# Reviewing a minibinder against a Rhizobium/Agrobacterium RNase H family protein

A tryptophan on a β-strand marked the binding site on this RNase H family protein from the Rhizobium/Agrobacterium group. Leucine and valine side chains lay beside it, with charged residues and histidines nearby.

Target sequence: MPSIQQSPVHQPHRSTADLKQVTPGLVTLFCDVSFCPNTGAAGYGAWYRADDMEKGKFFGEAIPVSCRSSNDAEFWGLAMAMRHVSKVLAEKVTTVVLQCDNIAALSWMREFHPNAAAVGEHHLTHDIPPPPKTYPRAMATAVGMVRAMEPSVRVWLKHVKGHSKSKSARSWVNGKCDRLAREYMVARRGLRRV

Starting 88-residue minibinder: EEEEEEEEEEEELKKEAFDTVLNMIAMGDDDELREFIIKHRKKYGKRYVVRLLRKMARKLFKDGDISRKTLRNALRRLRRIARKIRRQ

Predicted structure:
């Protein structure tokens, strides 16, 4: 397993003119989720790339709760993926381009994140269904994670559709994230032998 | 009115160009960049389309979203891709 490449130096942000912008951090983050409706097990697979990285990095994890829907699972995945990126990139992140194919999860991210906005013509809040009555309680930890995120970090929400016809870098990233998500969901599901 | 319709179309093009540049920088997605230039070169001309893409990359830099190194790499990559596409 390749280790996570740590940045060799954390550079504190300064209020002096250009020192604050010495390492601006545009980070692209794509997240996909796999959800098993019979068990509620879920996992996410994700990929990020900061603008100073030569190659992006895959990561993922099982969702630590039983989810009630794929939308809940996807929002959990976004929250966990964003938290991971915040930890590994720390003070280098100024903007995150958050990508996924689930409009409801992006809309909840827009609702709860202190500095999220849609990129381009993606109008996510107008299409958000009402939240389930139990959603806030079941999702309280994920919502809390999102609300506590650094407000100076801008999040640009981007809905992406699956274009699996061409062999693009996006298609390869999407496929790997989908496989990781499924592997983590299956691993979580296996813990429930009952 | 015809002027309002042209303004709407140009604003839409700018939004699409910005999104395309983000994808090139973030994902290394040359296919979407190539398709964008091919899609719009007939109506607007290749030179204009490429200049618009450069403008979007420079906007990201001026707004503090990307580093100077990232801007240089993006502009170099854009030039390489644009050279492979016919003007018409």
């Amino acid at each position: 397993m390749p280790s996570i490449q740590q940045s060799p130096v954390h550079q504190p942000h300064r209020s002096t003119a250009d020192l604050k912008q010495v390492t601006p951090g545009l980070v692209t983050l794509f997240c996909d989720v796999s959800f098993c409706p019979n068990t509620g097990a879920a996992g996410y697979g994700a990929w990020y790339r900061a603008d100073d990285m030569e190659k992006g990095k895959f990561f993922g994890e099982a969702i630590p709760v039983s989810c009630r829907s794929s939308n809940d699972a996807e929002f959990w995945g976004l929250a966990m993926a964003m938290r991971h990126v915040s930890k590994v990139l720390a003070e280098k992140v100024t903007t995150v381009v958050l990508q996924c194919d689930n409009i409801a999860a992006l809309s909840w991210m827009r609702e709860f994140h202190p500095n999220a906005a849609a990129v381009g013509e993606h109008h996510l809040t107008h299409d958000i269904p009402p939240p389930p009555k139990t959603y806030p309680r079941a999702m309280a930890t994920a919502v809390g994670m999102v609300r506590a995120m650094e407000p100076s970090v801008r999040v640009w929400l981007k809905h992406v559709k699956g274009h699996s016809k061409s062999k693009s870098a996006r298609s390869w990233v999407n496929g790997k994230c989908d496989r990781l998500a499924r592997e983590y969901m299956v691993a979580r599901r296996g813990l429930r032998r009952v | 009115e015809e002027e309002e319709e042209e303004e709407e179309e140009e604003e839409e093009l700018k939004k699409e160009a910005f999104d395309t540049v983000l994808n090139m920088i973030a994902m290394g997605d040359d296919d979407e960049l190539r398709e964008f230039i091919i899609k719009h070169r007939k109506k607007y001309g290749k030179r204009y389309v490429v200049r618009l893409l450069r403008k979007m990359a420079r906007k990201l830099f001026k707004d503090g979203d990307i580093s100077r190194k990232t801007l240089r790499n993006a502009l170099r990559r854009l030039r390489r891709i644009a050279r492979k596409i016919r003007r018409q």

All structures and binding changes described here were computed, and none was observed experimentally.

At the start, the binder's first helix laid Phe18 and Leu22 against target Trp156. The loop between its third and fourth helices met target Leu26, Asp51, Thr95, Arg154 and Trp156. Each mutant was made from, and compared with, the best design so far, called the incumbent.

## G28Y and I66L

Binder loop residue Gly28 had no stable contact, while Ile66, in the later loop, rested on target Leu26. The prediction put the mutant far ahead of the starting design, and it became the incumbent.

Tyr28 lay against target Arg49 and hydrogen-bonded to it, and Leu66 reached target Asp51 as well as Leu26. Binder Lys15 gained a salt bridge, although Asp65 lost hydrogen bonds. Covering the arginine plausibly helped, but neither edit was tried alone.

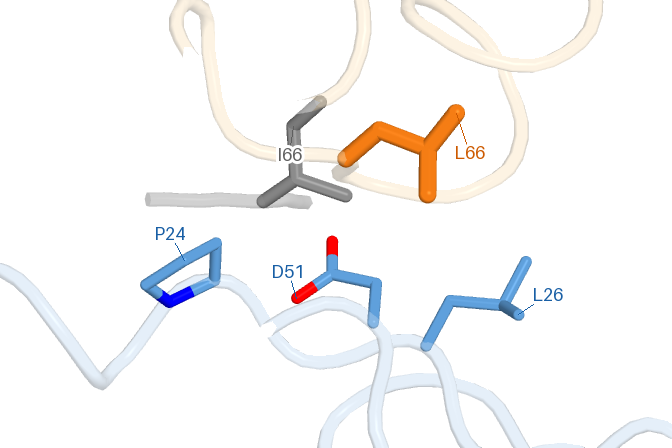
I66L beside target Pro24, Leu26 and Asp51, with the old side chain gray, the new one orange and target residues blue. Only one of the repeated predictions is pictured each time, with dashes for its possible hydrogen bonds; the description keeps to bonds found in a majority of the models.

## F18Y and T70I

First-helix Phe18 touched target His122, Leu124 and Trp156, and fourth-helix Thr70 hydrogen-bonded to the backbone of target Asp51. With both edits, engagement was expected to be severely impaired.

The binder shifted, leaving Tyr18 on target His123 and Leu124 but off Trp156. Ile70 still touched Asp51 but had no hydroxyl to bond with. Either loss could have contributed.

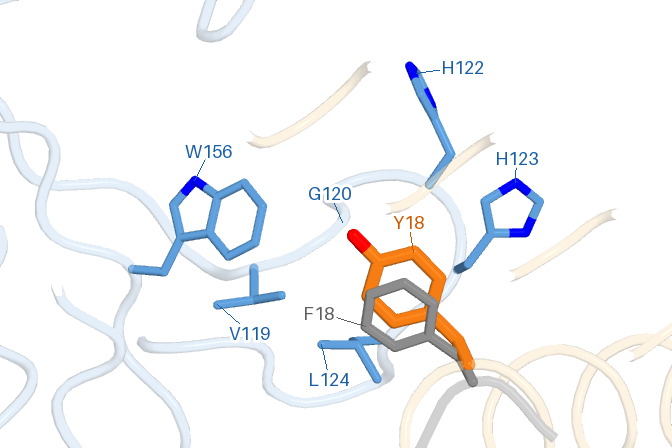
F18Y among target His122, His123, Leu124 and Trp156.

## K15A

Lys15, in the first helix, leaned on target His123 and formed a salt bridge with target Asp127. Introducing alanine sharply lowered predicted affinity.

Ala15 touched target His123 and Leu124, but the salt bridge disappeared and binder Phe18 left target His122. The lysine's reach, charge or both probably mattered.

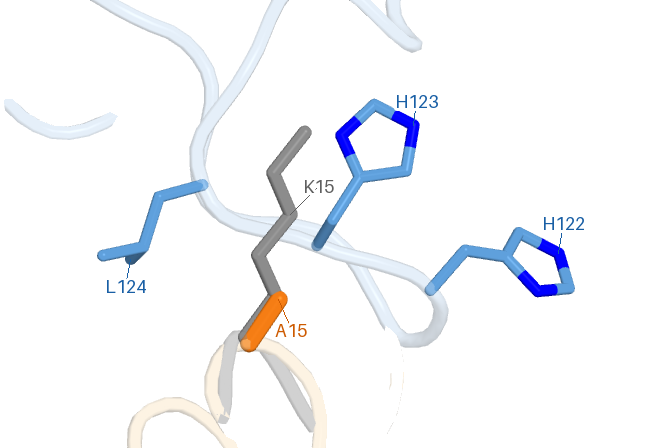
K15A near target His122, His123 and Leu124.

## D63M and D65V

Asp63, ending the third helix, touched target Trp156 and bonded through its backbone to target Arg154. Loop residue Asp65 made polar contacts with target Thr94 and Arg154. Predicted affinity went up, and both edits were carried forward.

Met63 retained the old contacts, Val65 settled on target Leu26, Thr95 and Trp156, and binder Leu22 regained contact with that tryptophan. Replacing carboxylates with nonpolar groups beside the ring apparently outweighed the loss of salt bridges to target Asp127, Arg154 and Lys158.

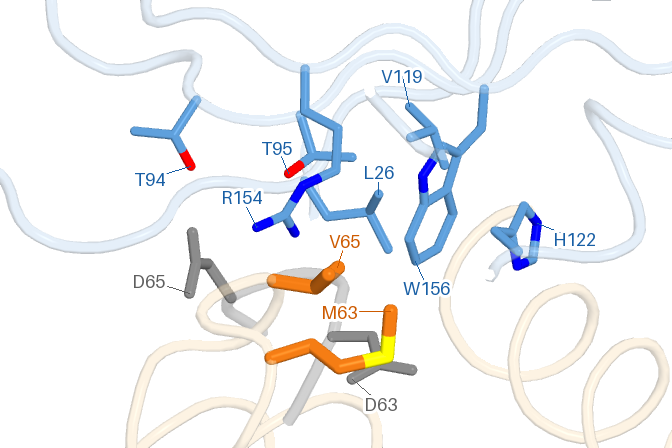
D63M and D65V beside target Leu26, Thr95, Arg154 and Trp156.

## I25Q and G64M

First-helix Ile25 bonded through its backbone to target Arg49, while loop residue Gly64 only grazed target Pro24, Thr94, Thr95 and Arg154. This mutant was predicted to fall far behind the incumbent.

It could not be placed reliably on the target, so no contacts explained the drop. Glycine permits backbone angles that other residues resist, and the loop may have needed them, though Gln25 could also have been responsible.

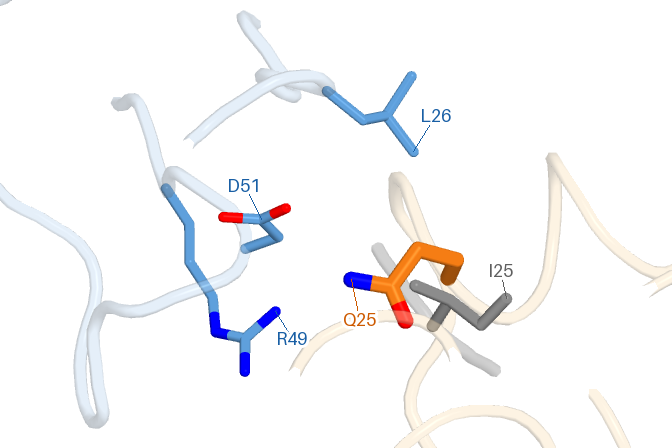
I25Q near target Leu26, Arg49 and Asp51.

## A26G

Binder Ala26, late in the first helix, touched target Thr28 and made a backbone hydrogen bond to target Arg49. Once the binder took on glycine, its modelled engagement was enhanced, and the edit was kept.

Gly26 preserved the backbone bond but gave up Thr28, and binder Thr70 lost its hydrogen bond to target Asp51. These losses did not explain the gain; removing the methyl may have eased crowding.

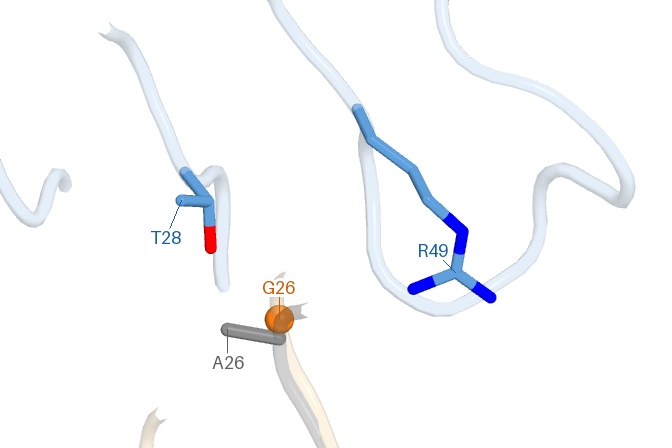
A26G beside target Thr28 and Arg49.

## E32D and N73R

Neither second-helix Glu32 nor fourth-helix Asn73 had a lasting target contact in the incumbent. Introducing the pair left predicted affinity about the same, so the incumbent stayed.

Asp32 remained unengaged, while Arg73 bonded to the backbone of target Asp51. Binder Asp19 switched from target His123 to Lys158. Exposed polar bonds compete with water, which may have limited any benefit.

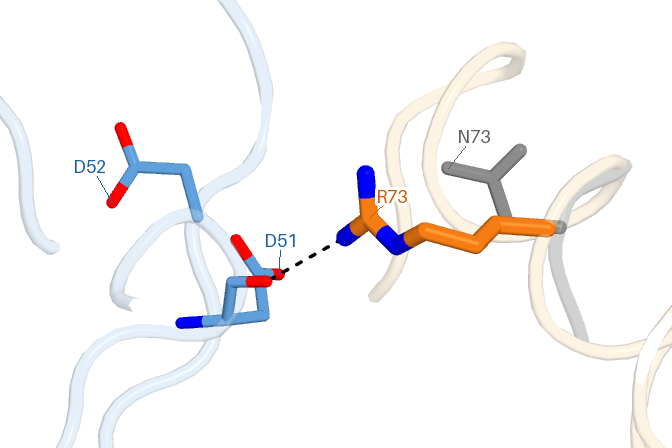
N73R near target Asp51 and Asp52.

## N23M and Q88E

First-helix Asn23 hydrogen-bonded to target Arg170, whereas Gln88, the binder's last residue, had no regular partner. Computed affinity was essentially flat, and neither edit was kept.

Met23 lay along target Lys158 and Arg170, and Glu88 stayed free. Contact with those long side chains may have compensated for the missing hydrogen bond.

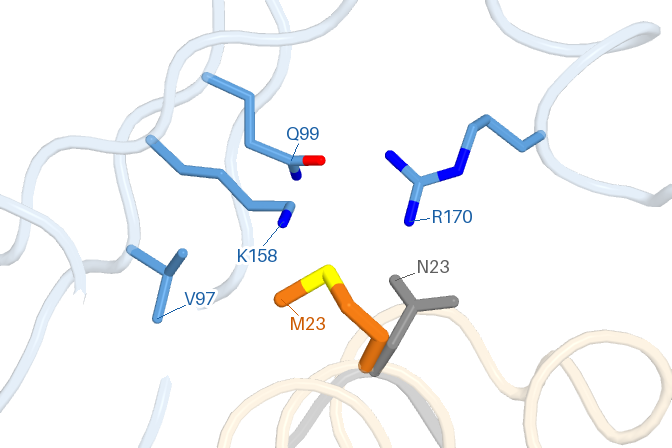
N23M among target Val97, Gln99, Lys158 and Arg170.

## L22K and V65Q

Binder Leu22 sat on target Leu26, Val97 and Trp156, and Val65 covered the adjoining surface. The mutant was expected to trail the incumbent by a wide margin.

No dependable bound arrangement emerged. Burying a charge and an amide against this nonpolar patch would probably have been costly.

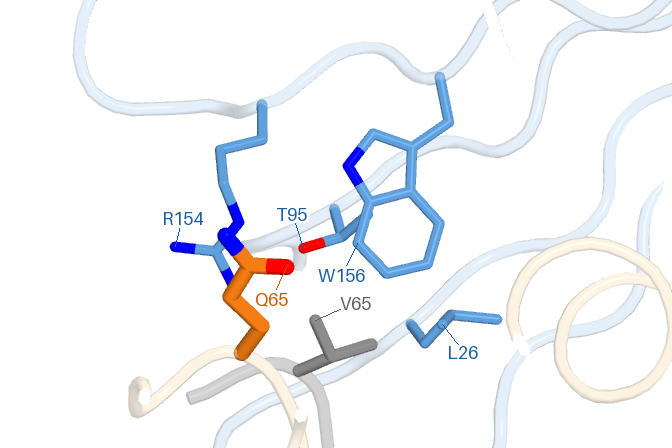
V65Q beside target Leu26, Thr95, Arg154 and Trp156.

## Y28L and E32D

Binder Tyr28 now rested on target Arg49 without a hydrogen bond, and Glu32 had no stable partner. With these edits, predicted engagement was roughly preserved, and the incumbent stood.

Leu28 also covered Arg49, suggesting that an aromatic ring was not essential. Asp32 formed a salt bridge with target Arg170, while contacts with target His122 and His123 were lost elsewhere.

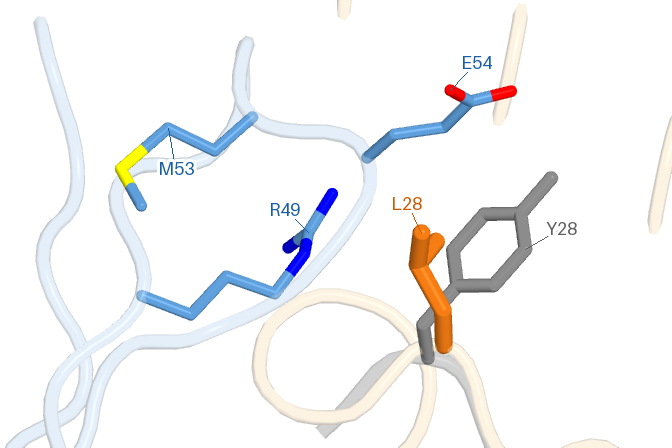
Y28L near target Arg49, Met53 and Glu54.

## L22I and G64I

Binder Leu22 occupied the patch around target Trp156, while Gly64 skimmed target Pro24, Thr94 and Arg154. Introducing two isoleucines greatly lowered predicted affinity.

The binder's placement became uncertain. Branching close to the backbone may have fitted poorly in the patch, the loop or both.

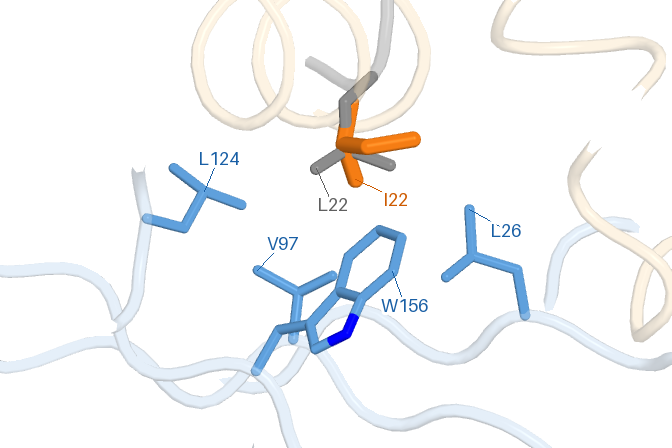
L22I among target Leu26, Val97, Leu124 and Trp156.

## L66N

Binder loop residue Leu66 lay against target Leu26. With asparagine there, computed affinity was down steeply.

No reliable complex was obtained. Since both isoleucine and leucine had made this contact, the position appeared to need a nonpolar side chain.

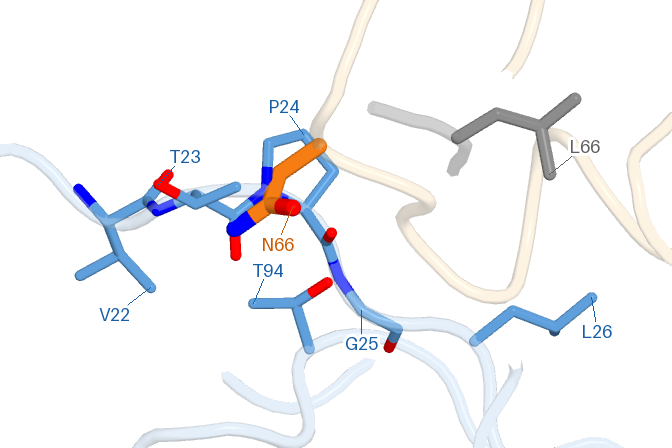
L66N near target Pro24, Gly25 and Leu26.

## D19I and G64I

First-helix Asp19 touched and hydrogen-bonded to target His123, and Gly64 made only glancing contact. The prediction placed this mutant far behind the incumbent.

The binder moved, and Ile64 took up target Leu26, Thr95 and Trp156, while Ile19 merely brushed target Val119 and Lys158. Binder Lys15, Phe18 and Leu22 lost target His123, His122 and Trp156, respectively. The new loop contacts seemingly came at the first helix's expense.

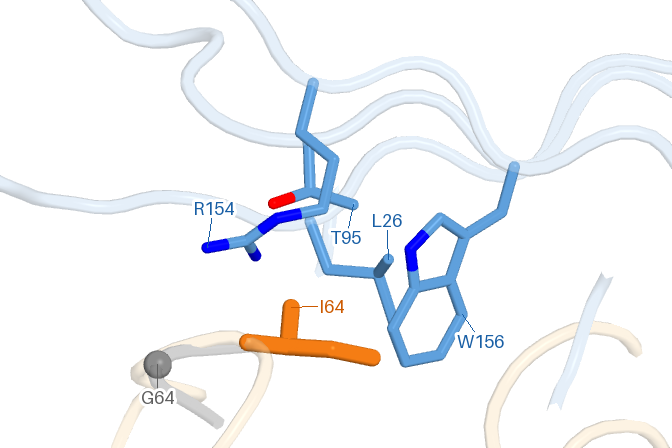
G64I beside target Leu26, Thr95, Arg154 and Trp156.

## V65L

Binder Val65 fitted against target Leu26, Thr95 and Trp156. With leucine in its place, modelled engagement was heavily impaired.

Leu65 kept Thr95 and Trp156 but missed Leu26, and binder Met63 lost its backbone bond to target Arg154. Hydrogen bonds regained by binder Tyr28 and Thr70 did not compensate. The longer side chain probably unseated the loop.

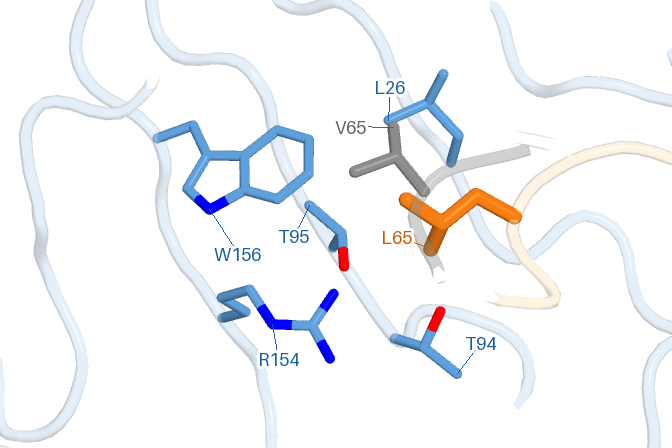
V65L among target Leu26, Thr95, Arg154 and Trp156.

## G64F and V65W

In the binder's loop, Gly64 scarcely met the target, while Val65 sat against target Leu26, Thr95 and Trp156. Introducing two aromatic residues cut predicted affinity sharply.

The bound position was unresolved. The rings were likely too bulky for this loop, although their separate effects were unknown.

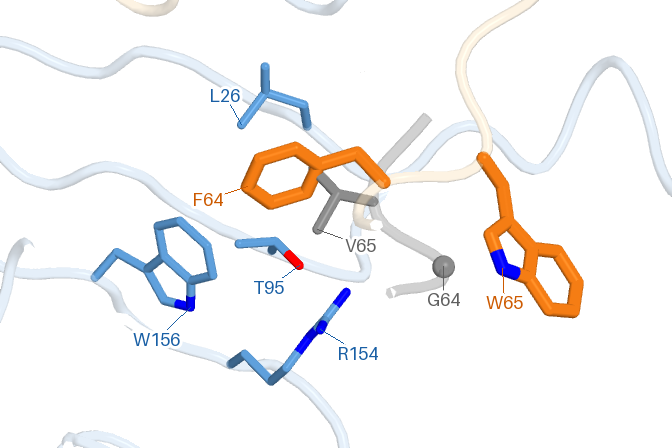
G64F and V65W near target Leu26, Thr95, Arg154 and Trp156.

## Y48K

Tyr48, in the binder's third helix, made no persistent target contact. Predicted affinity was about level with lysine there, and the incumbent remained.

Lys48 found no partner either, which probably explained the tolerance. Binder Asp19 again traded target His123 for Lys158.

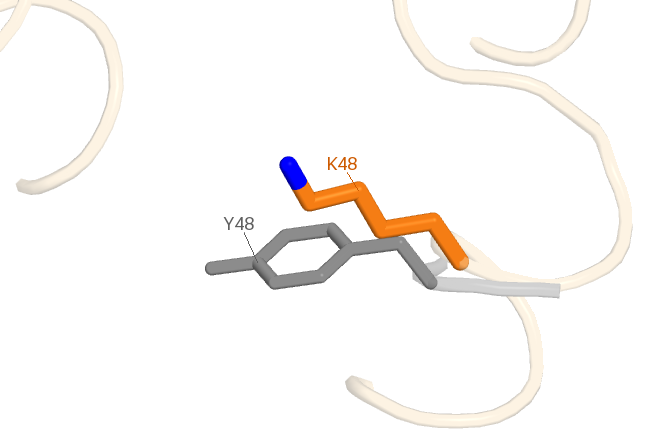
Y48K, with no target residue close enough to be drawn.

## V65K and L66K

Binder Val65 and Leu66 both touched target Leu26, and Val65 also met target Thr95 and Trp156. The double lysine mutant was predicted to come out far behind the incumbent.

It yielded no trustworthy placement. The charges presumably suited the nonpolar surface poorly and may have been repelled by target Arg154.

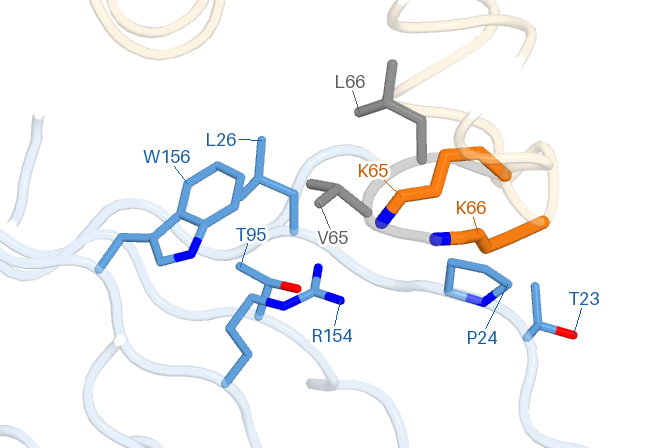
V65K and L66K near target Leu26, Thr95, Arg154 and Trp156.

## A26G, G28Y, D63M, D65V and I66L together

The best design carried these five edits. It was predicted to bind far better than the start, with a confidently modelled interface.

Final sequence: EEEEEEEEEEEELKKEAFDTVLNMIGMYDDDELREFIIKHRKKYGKRYVVRLLRKMARKLFKMGVLSRKTLRNALRRLRRIARKIRRQ

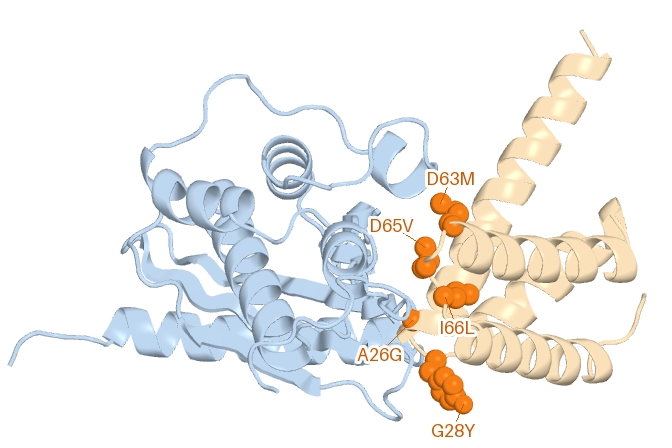
The final complex, with the target pale blue, the binder pale orange and side chains that differ from the start as orange spheres.

The predictions favored closely fitted nonpolar cover for target Trp156 and Leu26, supplied by binder Phe18, Leu22, Leu60, Met63, Val65 and Leu66. Single edits gave the clearest guidance: valine over leucine at binder position 65, leucine over asparagine at 66, glycine over alanine at 26, and lysine over alanine at 15.

Around that core, the favored design offered target Arg49 backbone hydrogen bonds from binder positions 25 and 26 and a sizeable side chain at 28. Binder Met27 covered target Trp47, Arg170 and Val173, but was never varied. Binder positions 23, 32, 48, 73 and 88 tolerated the edits tried, without predicted gain.

The predictions argued against polar, charged or oversized side chains in the core. Every mutant that replaced binder Phe18, Leu22 or Gly64 also fared far worse, always alongside another edit, so keeping those three was the cautious choice.